Replacements in a minibinder against a YqgF/RNase H-like protein

A phenylalanine on a target helix marked the site, its ring met by several binder side chains. The target was a YqgF/RNase H-like domain-containing protein from Bacteria candidate phyla, paired with a 94-residue minibinder. All structures and binding changes were computed, not measured in the lab.

Target: MTVVLGIDWGSRMLGLAKVSLKENVIFPIGYLQNDGDLYFTLAGIIAQEKISQIVVGLPNKELAIQEKIQAFVKKLQMFVEIPVEYVGEDYTSVEAGAMLSEIQKDGTAYKKTLAKDTVAAMKILERWMMAN

Starting binder: GLVKVKLDGDKLDVYVESLDLKFTVDLKEFLDKPVSNEDFVAQGNGREIKVKMVTVNKDEVLIFFKLLKSGDEDLFVTVKINKKTKEVKYKAIN

Here is the predicted structure of the unmutated complex.
């Protein structure tokens, strides 16, 4: 079974979503602060959700942000041995509309109103799925 | 910094050369659990060590350490233990 994690990277926050390729349904996970606990928390989420592949949004035109995202992925891959693939994304933000989820310290999430970063992660997965 | 990790029975011995830091994590309660996801704080040489332990299945445990360094950078260690063979794989990341 393949479970794919979608990540919308930001300097302050990451949006997270997943899709099980058996079910082909995208689920929000939530958002995560980009702070000193980022890799610790993210590695826990990846292990708990049994993520086997990661997809990260990469903005098409912003070189400085691209470099920061690539540095993030390089460091993440030191924590986890999981293939990472990039998906090009437009610069435009996504309006949050439905539920917000906050990821707890143990890596679990519960649903509330979706933050825009979480919706962006879901759209990254949608784009990735349509290209494959 | 070089990090050395050794499993001795149910105890995981960790040595962090750059910090001259030795500590031991007692895994006894976690090596026998079928599935768990736990956060706790261990102590080593008067320092706090954040530990996340995830029992993936009956055969594997993943352990993540966050070691607070002097200054702004943290040292992270990931450890994977096969519960049957006692094989240990680890990486240290700045």
């Amino acid at each position: 079974m393949t479970v794919v994690l979608g990540i919308d990277w930001g300097s302050r926050m990451l949006g997270l979503a997943k899709v099980s390729l058996k079910e082909n349904v995208i689920f929000p996970i939530g958002y995560l602060q980009n702070d000193g606990d980022l890799y610790f928390t993210l590695a826990g989420i990846i292990a708990q959700e049994k993520i086997s592949q990661i997809v990260v949004g990469l903005p098409n035109k912003e070189l400085a942000i691209q470099e920061k995202i690539q540095a993030f992925v390089k460091k993440l891959q030191m924590f986890v041995e999981i293939p990472v693939e990039y998906v090009g994304e437009d610069y435009t933000s996504v309006e949050a509309g439905a539920m917000l989820s906050e990821i707890q310290k143990d890596g679990t999430a519960y649903k509330k109103t979706l933050a825009k970063d979480t919706v962006a992660a879901m759209k990254i997965l949608e784009r990735w799925m349509m290209a494959n | 910094g070089l990090v050395k990790v050794k499993l001795d029975g149910d105890k995981l011995d960790v040595y962090v050369e750059s910090l001259d830091l030795k500590f031991t994590v007692d895994l006894k309660e976690f090596l026998d659990k079928p599935v768990s996801n736990e956060d706790f704080v261990a102590q080593g040489n008067g320092r706090e060590i954040k530990v996340k332990m995830v029992t993936v299945n009956k055969d594997e445990v993943l352990i993540f350490f966050k070691l607070l360094k002097s200054g702004d950078e943290d040292l992270f260690v990931t450890v994977k233990i096969n519960k049957k063979t006692k094989e240990v794989k680890y990486k240290a990341i700045n």

In the starting model, binder Lys50, Lys52, Phe64 and Lys66 surrounded that ring, target Phe40, while binder Phe76 and Ile93 lay against target Phe79. Each variant was built on and compared with the reference, the best design so far.

Under the N37L/D74Y variant, interaction with the target was predicted to be disfavoured. Binder loop residue Asn37 had hydrogen-bonded to target Gln48, which a leucine side chain cannot do, and Asp74 had grazed target Gly36. No reliable pose emerged to show which replacement mattered.

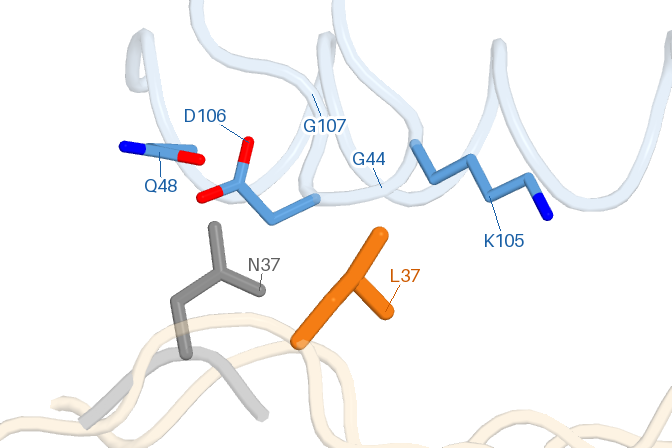
N37L overlaid on the reference pose near target Gly44 and Gln48, with the old side chain gray, the new one orange and target residues blue. Each close-up shows one of several predicted models, with close polar atoms joined by dashes; a bond that most other predictions lack is treated as absent in the text.

D39T/K66H, compared with the reference, produced looser predicted binding and an uncertain pose. Binder Asp39 had only skimmed target Phe40, but Lys66, on strand 6, had formed a salt bridge with target Asp37 and a hydrogen bond to the Gly36 backbone. A shorter, mostly neutral histidine may have offered little in exchange.

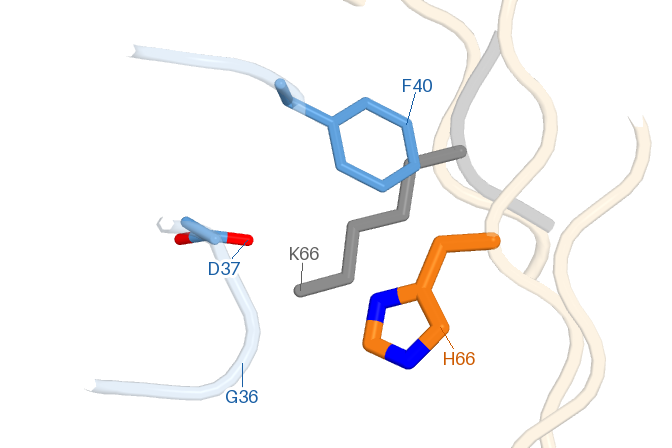
K66H beside target Gly36, Asp37 and Phe40.

The K52L/T78V form was predicted to grip the target less tightly, and could not be placed with confidence. Binder Lys52, on strand 5, had rested against target Phe40, while Thr78 scarcely reached target Phe79. Branched leucine may have fitted beside Phe40 less well than flexible lysine.

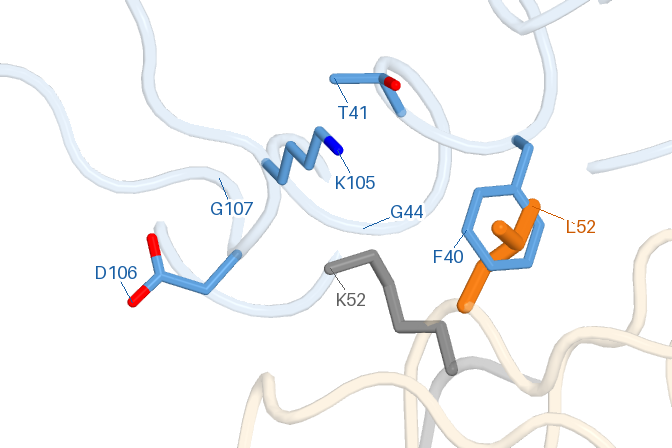
K52L overlaid on the reference pose near target Phe40, Thr41 and Gly44.

Under K52L/K66L/D74N, the modelled interaction was disfavoured. Two binder lysines flanking target Phe40 were replaced, removing a charge partner of target Asp37, and binder position 74 became neutral. Without a dependable pose, the effects could not be separated.

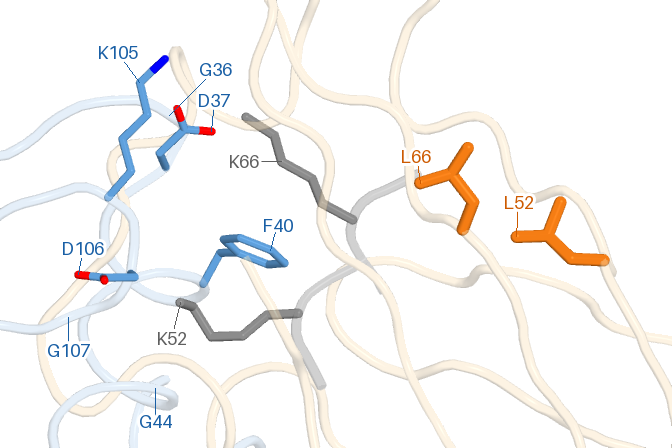
K52L and K66L on the reference pose, with target Gly36, Asp37 and Phe40.

D39E/K52L/N94Q produced looser computed binding than the reference, with no settled pose. Binder Asn94 had bonded to target Lys75 through its backbone, which glutamine retains, and D39E kept the charge at a marginal contact. That left Leu52 as the likeliest cause.

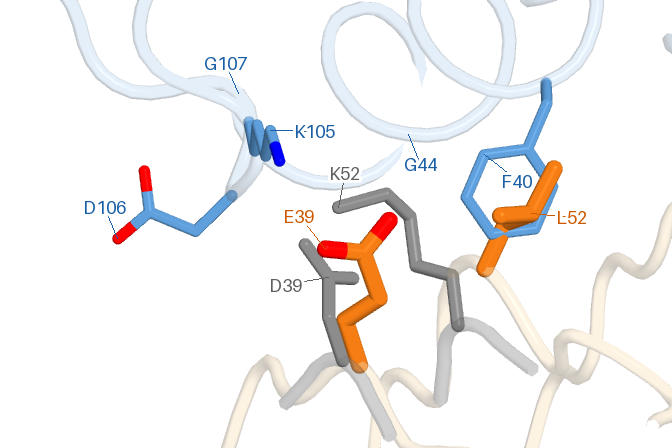
K52L and D39E on the reference pose, near target Phe40 and Gly44.

The N37F/K66H form was expected to hold the target less tightly. It replaced the binder side chains that had bonded to target Gln48, Gly36 and Asp37. The new rings may have compensated poorly, although their placement was unresolved.

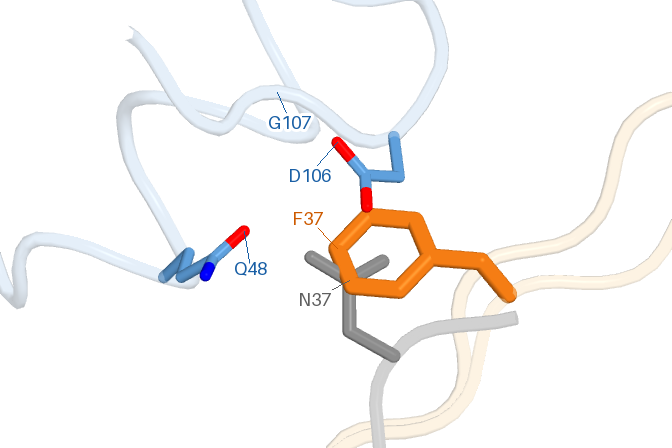
N37F overlaid on the reference pose beside target Gln48.

Under K52G/L62Y, binding was predicted to be disfavoured, and the pose was doubtful. Glycine left binder position 52 with no side chain to lay against target Phe40, and it tends to destabilise strands. Tyrosine added bulk where binder Leu62 had just brushed target Ala47.

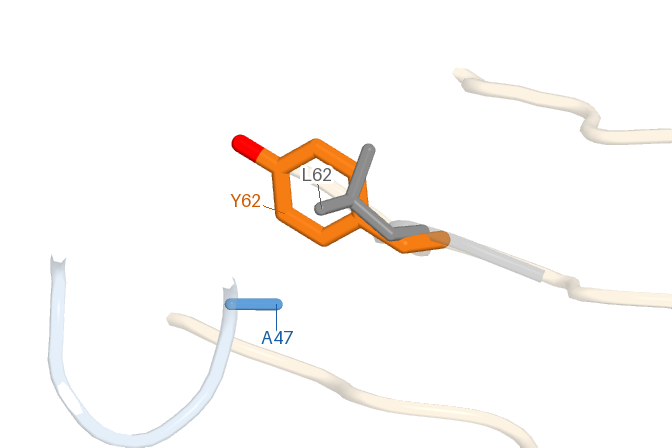
L62Y overlaid on the reference pose beside target Ala47.

N37V/L68K/N94Q produced tighter predicted binding and became the reference. Binder Val37 gave up the hydrogen bond to target Gln48 but still leaned on that residue. Binder Lys68 made no lasting contact, like the leucine before it, and Gln94 only grazed target Lys75. These contacts did not explain the gain.

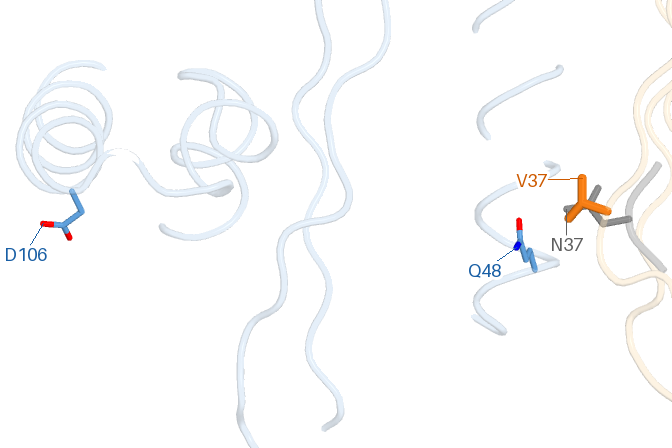
N37V beside target Gln48 and Asp106.

The F30Y/K52L/K66L form was predicted to grip far less tightly than this new reference, and gave no trustworthy pose. Binder Phe30 had sat in a loop without stable target contact, whereas the lysines had together covered target Asp37, Phe40 and Gly44, so the damage probably arose there.

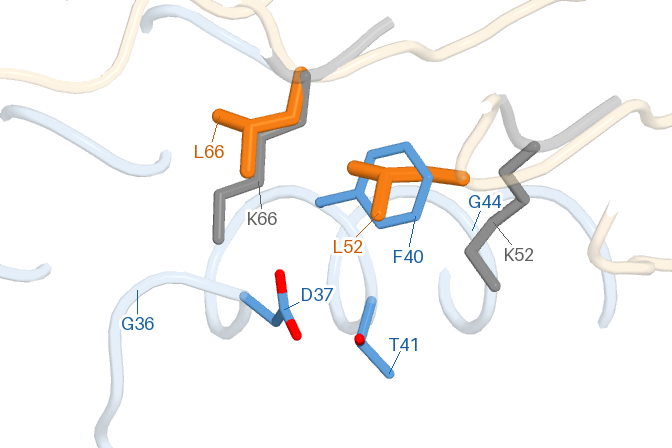
K66L and K52L on the reference pose, with target Asp37, Phe40 and Gly44.

Under D39E/K52L, the computed interaction was strongly disfavoured and the pose unresolved. Binder Asp39 had no persistent contact in the reference, so the result again suggested that leucine could not stand in for Lys52 against target Phe40 and Gly44.

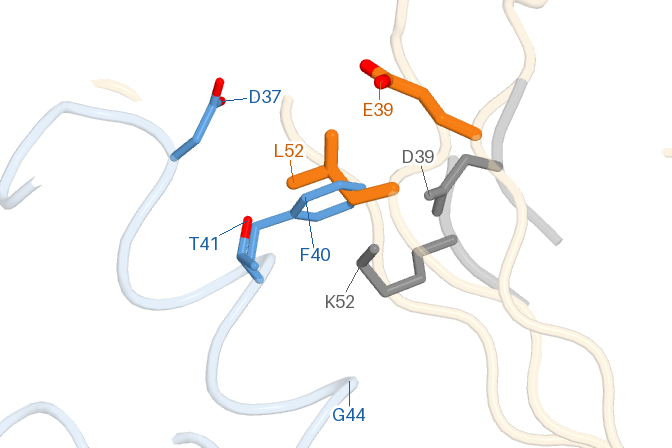
K52L and D39E on the reference pose, with target Asp37, Phe40, Thr41 and Gly44.

V37F/K91L/I93V produced much looser predicted binding, with no credible placement. On strand 8, binder Lys91 had hydrogen-bonded to the backbone of target Met78, and Ile93 had nestled against Met78 and Phe79. Leucine's side chain cannot donate that bond, and valine offers less surface. Binder Phe37 may also have crowded target Gln48.

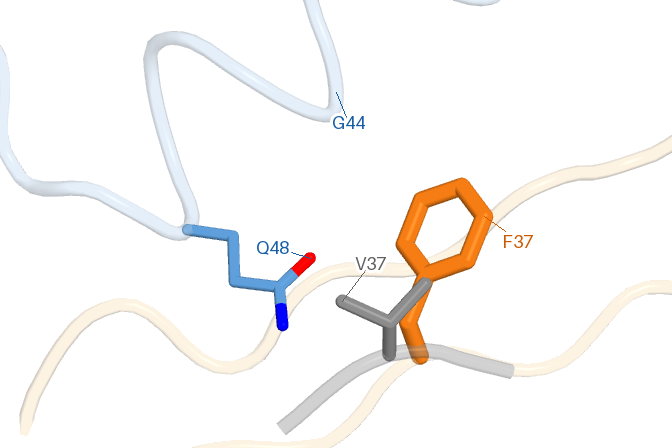
V37F overlaid on the reference pose near target Gly44 and Gln48.

The Q43K/V54I form was modelled to grip about as tightly as the reference, and was not carried forward. Binder position 43 had no steady contact before or after. On strand 5, Ile54 kept valine's contact with target Ala47 and added Gly44, but binder Lys50 slipped off target Phe40, perhaps cancelling any benefit.

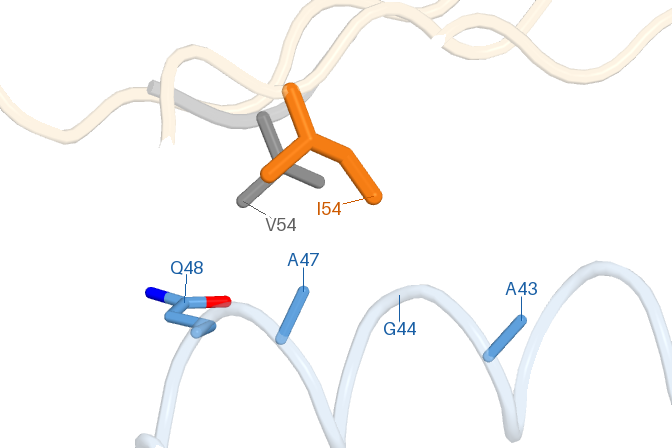
V54I among target Ala43, Gly44, Ala47 and Gln48.

Under K52V/V54S/K91L, interaction was predicted to be heavily disfavoured, leaving the binder's position uncertain. Binder Lys52 was shortened beside target Phe40, polar serine replaced the valine facing target Ala47, and the side chain bonding to target Met78 was removed. Any of these could have contributed.

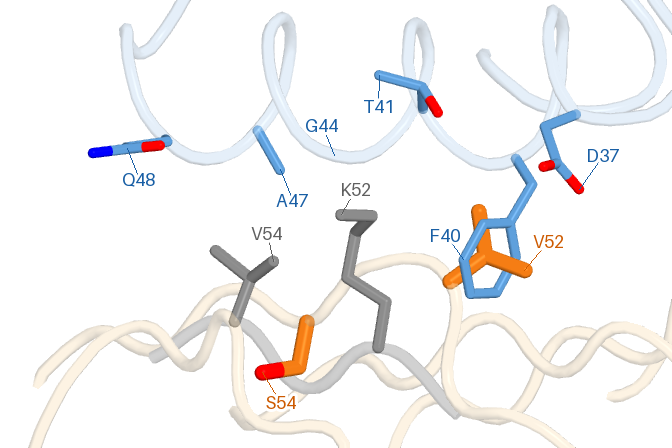
K52V and V54S on the reference pose, with target Phe40, Gly44 and Ala47.

F64I/D74N produced tighter computed binding and became the reference. On strand 6, binder Phe64 had touched target Phe40 and Ala43, whereas Ile64 spanned Phe40 and Phe79, possibly fitting better between the rings. Binder Asn74 still only skimmed target Gly36. Elsewhere, binder Thr78 settled against Phe79 and Lys80 formed a salt bridge with target Glu81, while binder Lys66 lost its bond to Gly36 and Phe76 lost contact with Phe40.

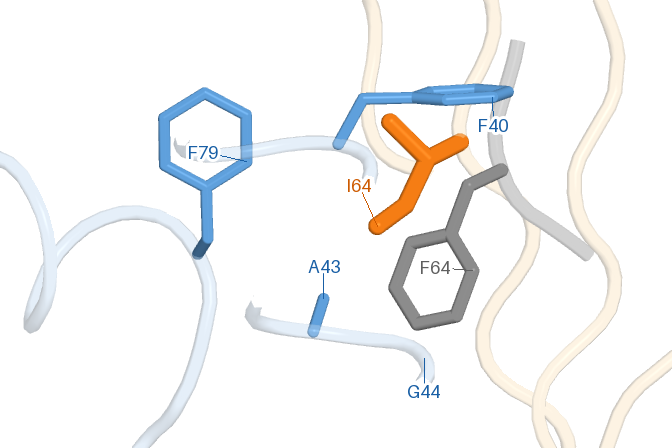
F64I among target Phe40, Ala43, Gly44 and Phe79.

The T78H/K91N form was expected to grip far less tightly, and could not be positioned reliably. Histidine may have been too bulky where binder Thr78, on strand 7, had met target Phe79. Asparagine was probably too short to reproduce the packing and hydrogen bond of binder Lys91 at target Met78.

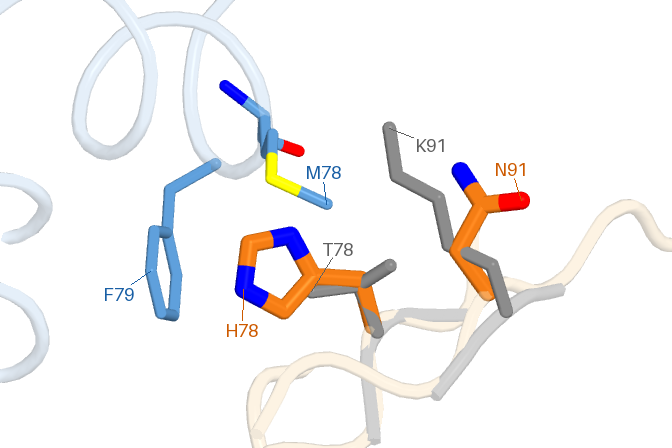
T78H and K91N on the reference pose, beside target Met78 and Phe79.

Under V54F/K66L, interaction was predicted to be strongly favoured, and both replacements were kept. Binder Phe54 covered target Ala43 as well as Ala47, whose small side chains plausibly left room for a ring. Binder Leu66 lost the salt bridge but stayed against target Asp37 and Phe40. Binder Val37 also reached target Ala47, Ile93 reached target Lys75, and Asn74 hydrogen-bonded to the backbone of target Gly36. Neither replacement could be credited alone, but the earlier setbacks with K66L had both included K52L.

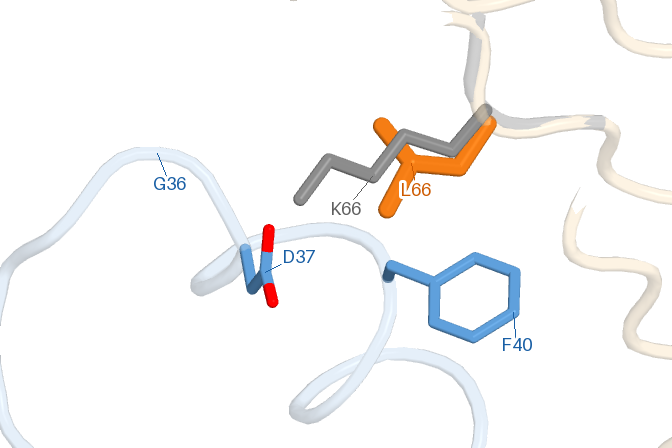
K66L beside target Gly36, Asp37 and Phe40.

That variant was the best overall, carrying N37V/V54F/F64I/K66L/L68K/D74N/N94Q. Its interface was modelled with confidence, and its predicted binding was far better than at the start.

Final binder: GLVKVKLDGDKLDVYVESLDLKFTVDLKEFLDKPVSVEDFVAQGNGREIKVKMFTVNKDEVLIIFLLKKSGDENLFVTVKINKKTKEVKYKAIQ

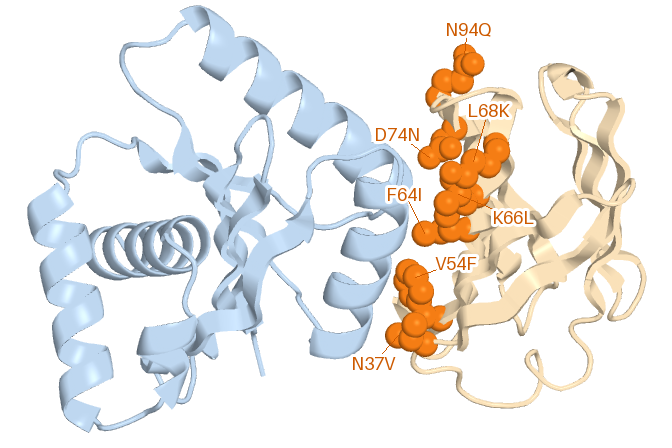
The final complex, with the target pale blue, the binder pale orange and side chains that differ from the start as orange spheres.

The predictions favoured a largely nonpolar binder face: aromatic Phe54 over target Ala43 and Ala47, aliphatic Ile64 and Leu66 around target Phe40, and Phe76, Thr78 and Ile93 against target Phe79. At the edges they favoured compact Val37 beside target Gln48, Asn74 bonding to target Gly36, and binder lysines 50, 80 and 91 meeting target Asp37, Glu81 and Met78 respectively. They also favoured keeping the long Lys52 side chain against target Phe40 and Gly44. The binder changes to avoid were replacing Lys52 or Lys91, leucine or phenylalanine at 37, and histidine at 66 or 78. Every variant containing one of these fared worse, though replacements always came in combination, so each preference remained an inference.